The target is a LAGLIDADG homing endonuclease domain-containing protein from Chloroflexota.

Target sequence: MVSDAEAAYTAGIIDGEGSVSLTRNRKFRWPSPQVSVASNDRELLEWLRHLFGGTIVVKQPRKPAHSLSFEWKLTDRRALCFLQIVRPYLVIQRKIQRTDLLLDAYLECTPRNGRYTPEMVEKKQKLIEQFTSLP

Starting minibinder: HPFDMDVELLEVADENSEDLPHYGAEFRVVKGGKVYYFSLELIGDDPDLDTPQPTADFSNEEFDDLTARGKAAALAYIAAQ

Backbone model:
Amino acid sequence: MVSDAEAAYTAGIIDGEGSVSLTRNRKFRWPSPQVSVASNDRELLEWLRHLFGGTIVVKQPRKPAHSLSFEWKLTDRRALCFLQIVRPYLVIQRKIQRTDLLLDAYLECTPRNGRYTPEMVEKKQKLIEQFTSLP
Amino acid sequence: HPFDMDVELLEVADENSEDLPHYGAEFRVVKGGKVYYFSLELIGDDPDLDTPQPTADFSNEEFDDLTARGKAAALAYIAAQ
Repeated sequence: MVSDAEAAYTAGIIDGEGSVSLTRNRKFRWPSPQVSVASNDRELLEWLRHLFGGTIVVKQPRKPAHSLSFEWKLTDRRALCFLQIVRPYLVIQRKIQRTDLLLDAYLECTPRNGRYTPEMVEKKQKLIEQFTSLP
Repeated sequence: HPFDMDVELLEVADENSEDLPHYGAEFRVVKGGKVYYFSLELIGDDPDLDTPQPTADFSNEEFDDLTARGKAAALAYIAAQ
């Protein structure tokens, strides 16, 4: 269980260094929610992974003399569960707008079994359009 | 009576998750002379099949079959590595 203190601290990380996005993570899928944090300090990302799960990828430095950087990621329904937990503590409006749109609209247009009704397709296309228009 | 669908595994990717095993798989499906492409997310034992293409040509039972066949094919590929 994630404490209120941990959720608030994590919201601060998302406000400062995190990304809330709607991303195509596979070739033959609709875009899905993604939360990520990039940092040179792997211990921060390991702490996030311990609390929320997800994956950490190593980013190769653009120049050989630079230190390694890392990125922690959550996708799809796991990203939504994460956003639900941290949402009450977010401060930055563009992050709040992205989070609220995903929390409000994603599940009703995303079947668990991949079987989209025409209504779901329309709602998904609208969600993608609305998300793209946010700052 | 098997469903009349040819299912071909194209790719399996390991997402290197430390929490639960996480794999992605892509499939080519031929049904009634038409070609469709699907992606499967497999987290732990929980498969999640999707496609951005129109799905009116598939029944719920066909989607369940594709999901099961996709999971089995991905797991067989992984075990053979």

All structures and binding outcomes here are computed, not measured.

## Design 1

Problem: The binder gets alanine in place of Phe38, which grazes target Phe28, and asparagine in place of Asp50, which lies against target Arg29 and hydrogen-bonds to the Trp30 backbone. Does it lose affinity?

Solution: Yes, predicted affinity falls sharply, and no reliable pose emerges. Removing either a strand's aromatic ring or a charge beside arginine could be responsible.

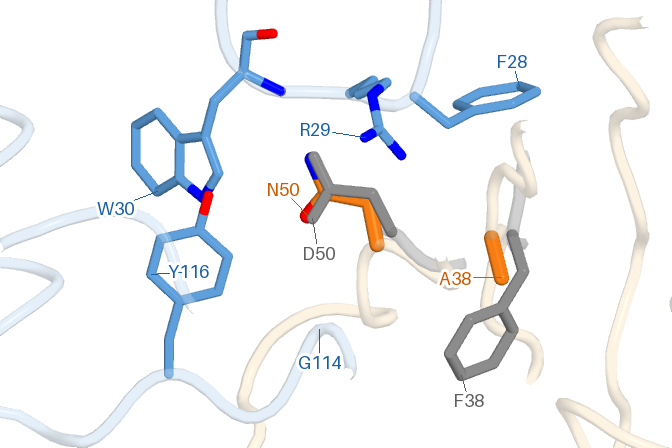
Asparagine replacing Asp50 and alanine replacing Phe38 (old side chains gray, new orange), near target Phe28, Arg29 and Trp30 (blue). Only one of the repeated predictions is pictured each time, with dashes for its possible hydrogen bonds; the text follows the consensus of the predictions, so the two can differ.

## Design 2

Problem: Asparagine again replaces binder Asp50, now with alanine in place of Glu41, which salt-bridges target Arg26 and touches Arg29. Is this likely to hurt?

Solution: Yes, it likely hurts badly. The binder has no dependable placement, perhaps because two acids facing a basic loop are gone.

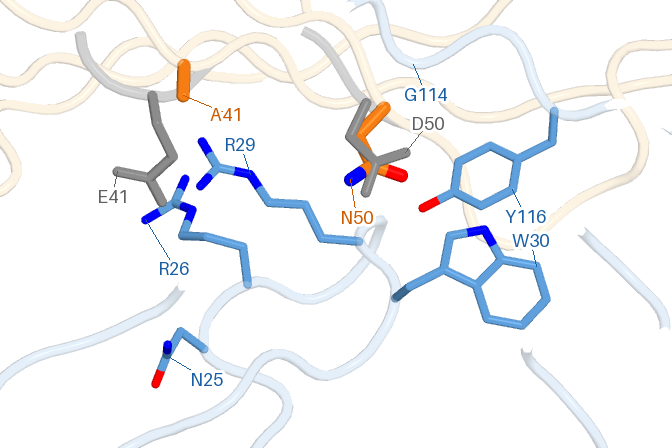
Asparagine replacing Asp50 and alanine replacing Glu41, near target Arg26, Arg29 and Trp30.

## Design 3

Problem: How is binding affected by proline in place of binder Ser59, a loop residue that brushes target Arg115?

Solution: Very negatively, in the prediction, with no convincing pose. Proline may distort the backbone between binder Phe58 and Asn60, both hydrogen-bonded to that arginine.

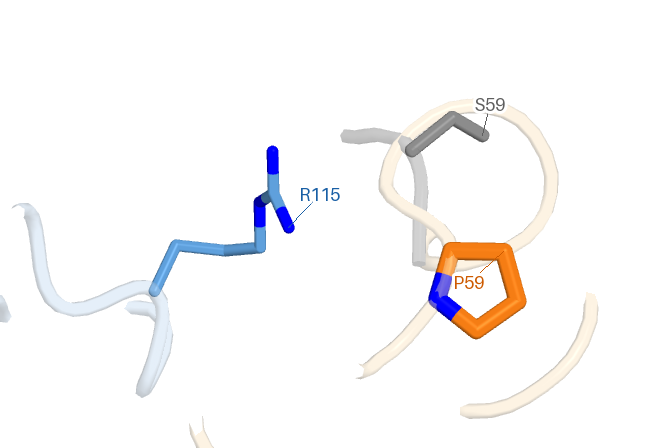
Proline replacing Ser59, overlaid on the earlier pose near target Arg115.

## Design 4

Problem: Serine replaces binder Glu18, which pairs with target Arg49, and arginine replaces binder Glu26, which rests on target Phe28. Does the association weaken or strengthen?

Solution: The modelled association weakens greatly, leaving no trustworthy pose. Both substitutions make the binder less negative, probably a poor match for this arginine-rich surface.

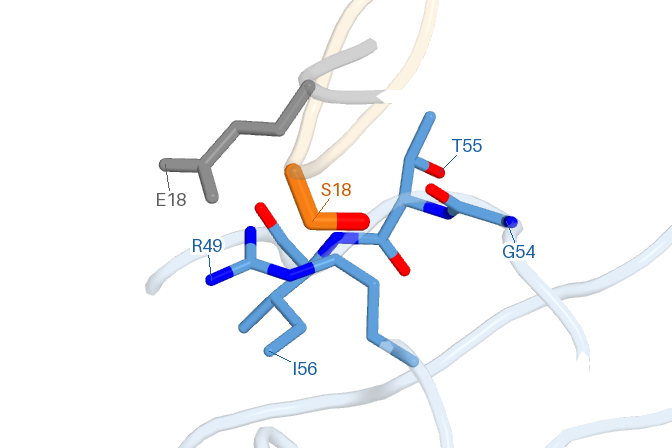
Serine replacing Glu18, overlaid on the earlier pose near target Arg49 and Ile56.

## Design 5

Problem: Evaluate tyrosine in place of binder Pro52, a loop residue against target Phe28, Arg29 and Trp30: better, worse or equivalent?

Solution: A better predicted binder, and it becomes the working design. Tyr52 keeps those contacts, reaches target Arg24 and forms a backbone-to-backbone hydrogen bond with Phe28. A larger ring and freer backbone may outweigh the loss of binder Asp50's bond to target Trp30.

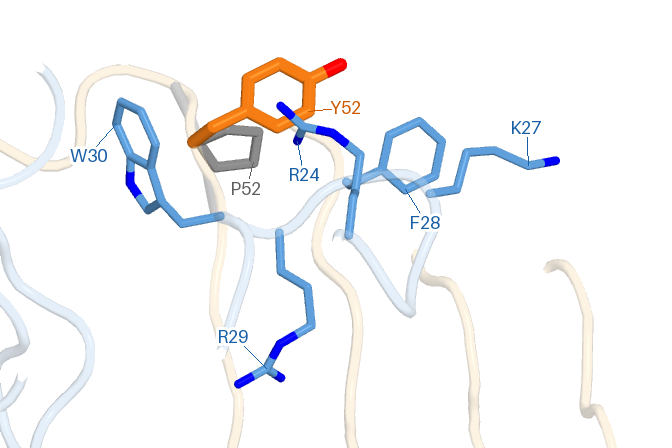
Tyrosine replacing Pro52, near target Arg24, Phe28, Arg29 and Trp30.

## Design 6

Problem: Asparagine replaces binder Ser17, which touches target Thr55, and aspartate replaces binder Glu18, which now bridges target Arg42 and Arg49. Is affinity lost?

Solution: Yes, predicted affinity drops. Asn17 makes no stable contact, Asp18 retains only the Arg49 bridge, and binder Glu11 loses target Lys27. The shorter acid may lack reach, though either substitution could be at fault.

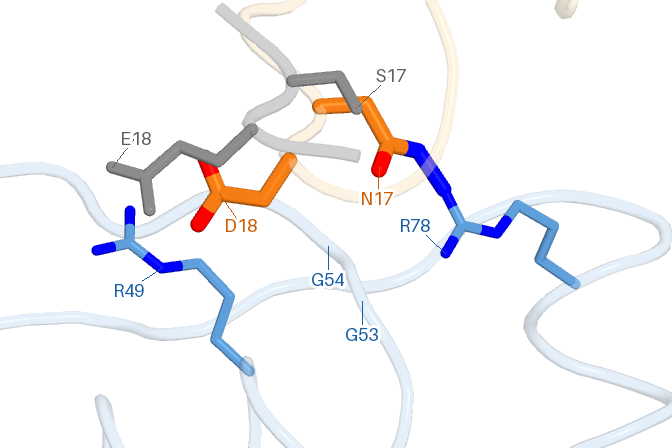
Aspartate replacing Glu18 and asparagine replacing Ser17, near target Arg49 and Arg78, with the old binder overlaid on the new pose.

## Design 7

Problem: Binder Glu15, in a loop, both lies against and salt-bridges target Arg26. Is aspartate in its place likely to hurt?

Solution: Yes, it likely does. The bridge survives and binder Asp19 gains one with target Arg49, but the packing against Arg26 disappears, suggesting that length matters.

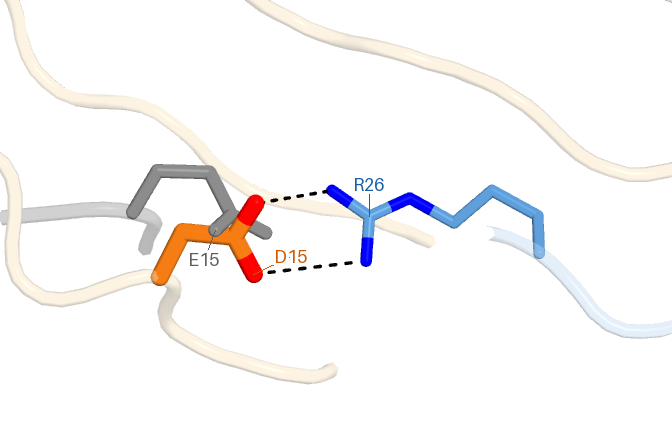
Aspartate replacing Glu15, near target Arg26.

## Design 8

Problem: How is binding affected by phenylalanine in place of that same Glu15, the partner of target Arg26?

Solution: Negatively, as modelled. The ring rests on Arg26 without a salt bridge. Binder Glu26 picks one up, but binder Ser39 loses its packing against target Arg26 and Phe28. Bulk apparently cannot stand in for charge here.

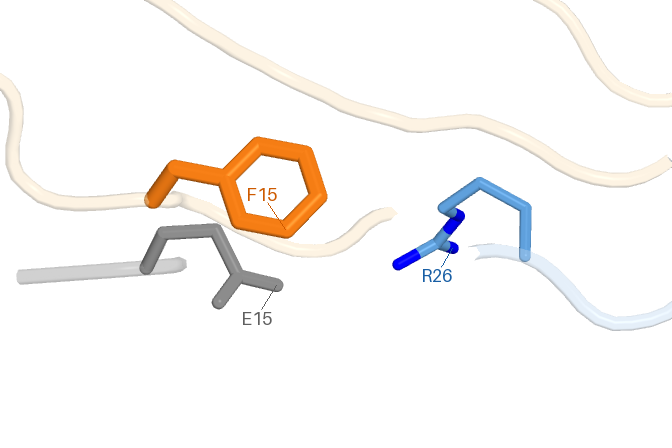
Phenylalanine replacing Glu15, near target Arg26.

## Design 9

Problem: Serine replaces binder Thr55, which skims target Gly114 to Tyr116, and proline replaces binder Phe63, which covers target Asn113, Gly114 and Arg115. Does this weaken or strengthen the association?

Solution: It is predicted to weaken it severely, with no credible pose. Proline within the binder's helix is the likelier culprit, although it is not tested alone.

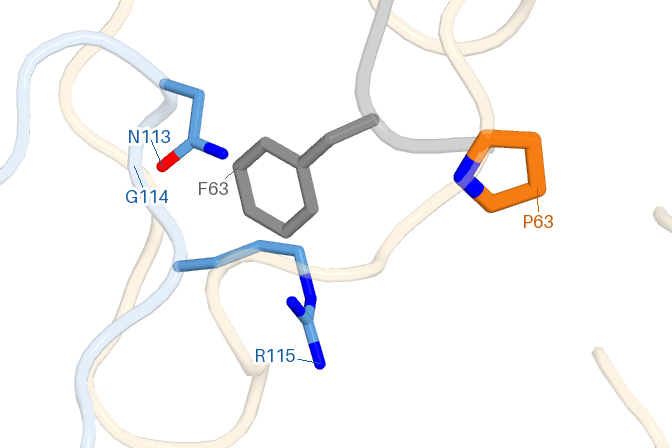
Proline replacing Phe63, overlaid on the earlier pose near target Asn113, Gly114 and Arg115.

## Design 10

Problem: Evaluate aspartate in place of binder Glu15, beside target Arg26, with methionine in place of binder Phe63, against target Asn113 to Arg115: better, worse or equivalent?

Solution: A better predicted binder, and both substitutions join the working design. Asp15 keeps its bridge and Met63 covers the same residues. Binder Asp50 regains target Trp30, while binder Glu11 and Asn60 lose their links to target Lys27 and Arg115. Since Asp15 alone hurts, the gain probably comes from methionine, whose flexible chain may fit this loop better.

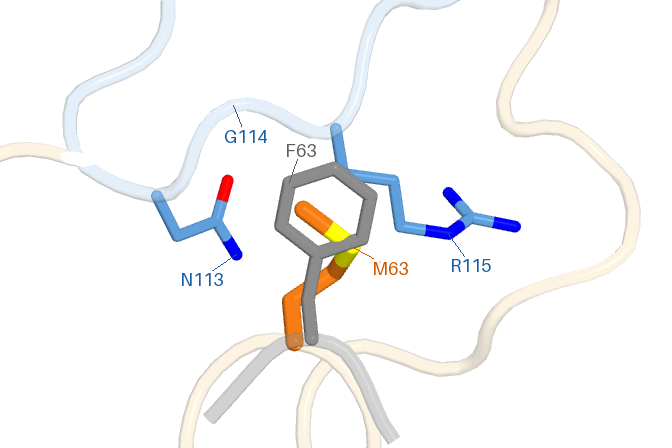
Methionine replacing Phe63, near target Asn113, Gly114 and Arg115.

## Design 11

Problem: Histidine replaces binder Tyr37, which touches target Phe28, and alanine replaces binder Asp48, which bridges target Arg29 but sits near the like-charged Asp76. Is affinity lost?

Solution: No, predicted affinity is about the same, and the working design stays. His37 still meets Phe28, and Ala48 grazes target Arg77 and Arg112. Binder Glu41 takes over the Arg29 bridge, which, along with less repulsion, may compensate.

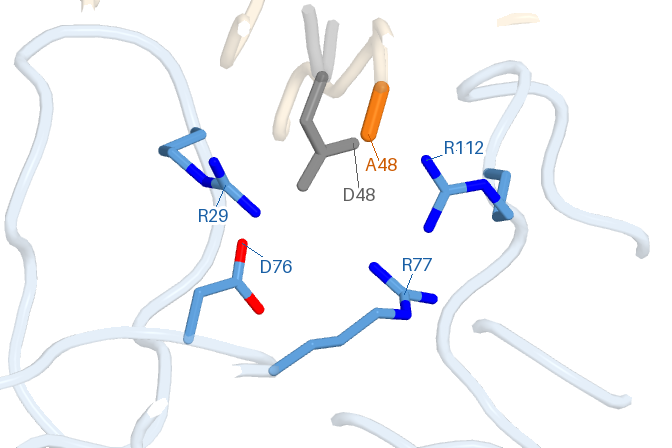
Alanine replacing Asp48, near target Arg29, Asp76, Arg77 and Arg112.

## Design 12

Problem: Aspartate replaces binder Phe38, just within reach of target Phe28, and glutamine replaces binder Met63, against target Asn113 to Arg115. Is this likely to hurt?

Solution: Yes, it likely hurts greatly, and no reliable complex emerges. Two hydrophobic side chains become polar, which could undermine the fold, the interface or both.

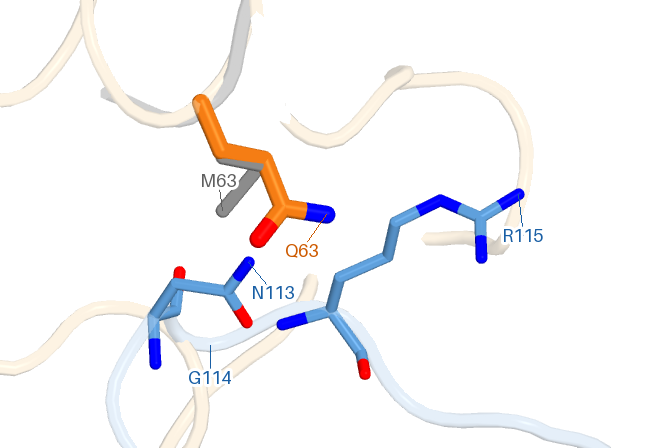
Glutamine replacing Met63, overlaid on the earlier pose near target Asn113, Gly114 and Arg115.

## Design 13

Problem: How is binding affected by threonine in place of Pro21 and asparagine in place of Gln53, binder loop residues without lasting target contact?

Solution: Positively, in the prediction, and both enter the working design. Neither new residue steadily touches the target, so the effect seems indirect. Binder Asp15 gains a bridge to target Lys73, and binder Glu18 trades packing against target Arg49 for packing and a backbone hydrogen bond with Ile56.

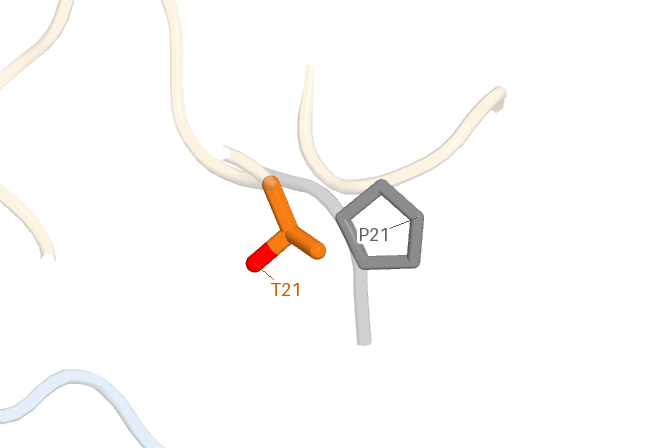
Threonine replacing Pro21, with no target residue close enough to draw.

## Design 14

Problem: Lysine replaces binder Pro2, which has no stable target contact, and glutamate replaces binder Tyr37, against target Phe28. Does the association weaken or strengthen?

Solution: Neither, as computed, so the working design stays. Lys2 finds no steady partner and Glu37 still touches Phe28, suggesting this contact needs no ring.

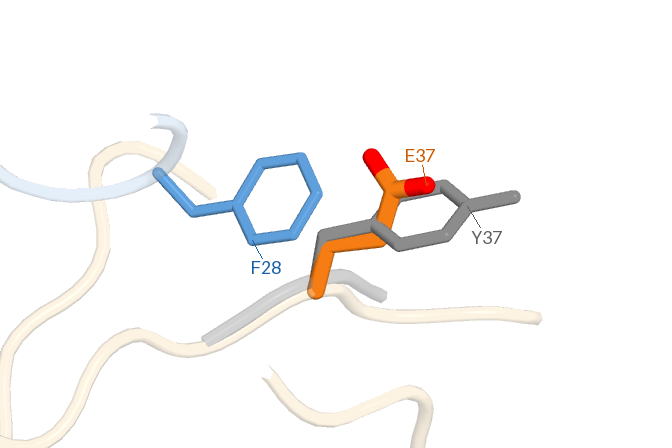
Glutamate replacing Tyr37, near target Phe28.

## Design 15

Problem: Evaluate methionine in place of binder Leu40, a strand residue that brushes target Arg29: better, worse or equivalent?

Solution: Predicted to be equivalent, and not kept. Met40 makes the same faint contact, plausibly a conservative swap, although binder Glu18 loses its bridge to target Arg49.

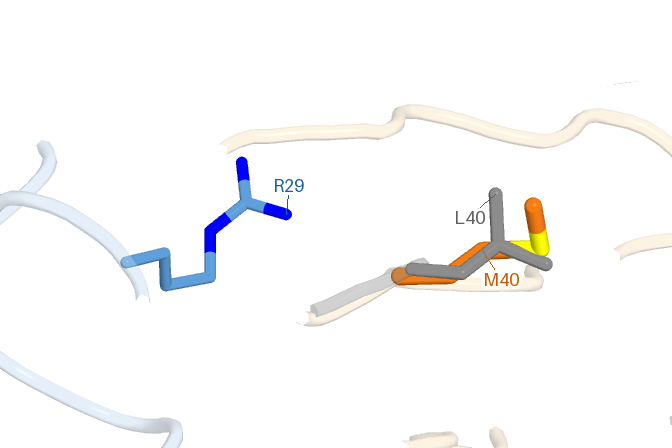
Methionine replacing Leu40, near target Arg29.

## Design 16

Problem: Does aspartate in place of binder Glu26, which lies against target Lys27 and Phe28, cost affinity?

Solution: No, predicted affinity is preserved, and the working design stays. Asp26 still touches Phe28. It and binder Glu11 now bridge target Arg26 while binder Asp15 lets go, so the exchanges may cancel.

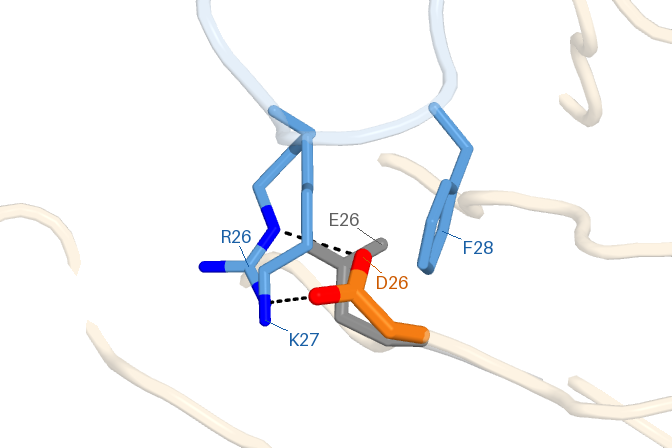
Aspartate replacing Glu26, near target Arg26, Lys27 and Phe28.

## Design 17

Problem: Glutamate replaces binder Ala13, and glutamine returns in place of Asn53. Neither old residue has a steady target contact. Is this likely to hurt?

Solution: Yes, it likely hurts. Glu13 bridges target Arg26, but the contacts with target Lys73 and Ile56 gained in design 13 vanish. This hints that Asn53 supports them, though Glu13 could also shift the pose.

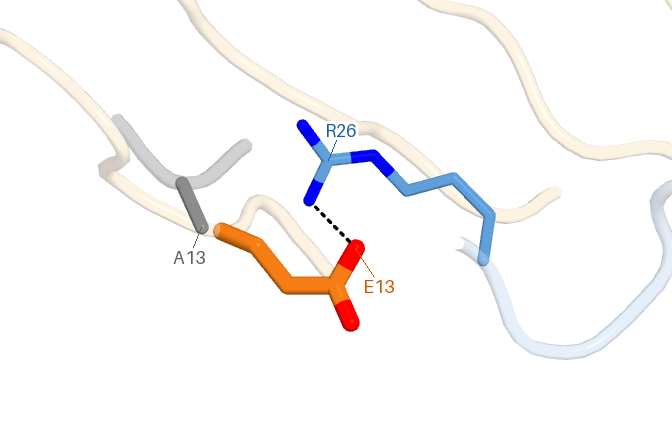
Glutamate replacing Ala13, near target Arg26.

## What the predictions favor

The best overall is design 13: HPFDMDVELLEVADDNSEDLTHYGAEFRVVKGGKVYYFSLELIGDDPDLDTYNPTADFSNEEMDDLTARGKAAALAYIAAQ

It carries Asp15, Thr21, Tyr52, Asn53 and Met63. Its interface is confidently modelled, and it is predicted to bind far better than the start.

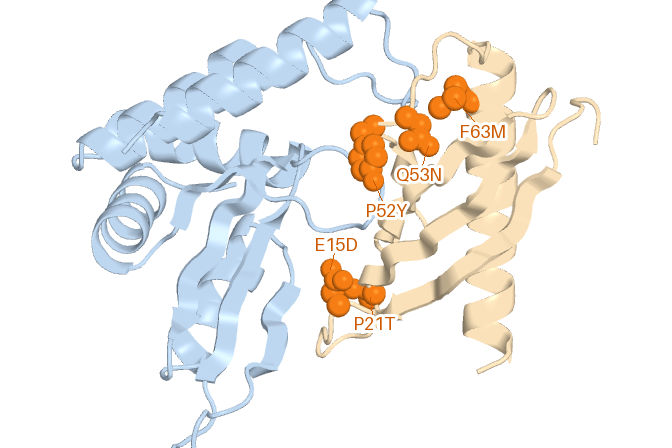
The final complex, with the target pale blue, the binder pale orange and substituted side chains as orange spheres.

The predictions favor an acidic binder against this basic surface. Binder Asp15 and Glu41 pair with target Arg26, binder Asp50 lies against target Arg29, and glutamate at 18 reaches target Arg42 and Arg49. For packing, they favor tyrosine at 52 against target Phe28 to Trp30, and methionine at 63 against target Asn113 to Arg115. Binder Thr21 and Asn53 are favored as a pair, while positions 26, 37, 40 and 48 tolerate some change.

They disfavor proline at binder positions 59 or 63, losing Phe38 or Asp50, a polar residue at 63, and making the 18 and 26 pair less negative, though of these only Pro59 is tested alone. At 15, they prefer an acid to a ring, and glutamate to aspartate when nothing else changes.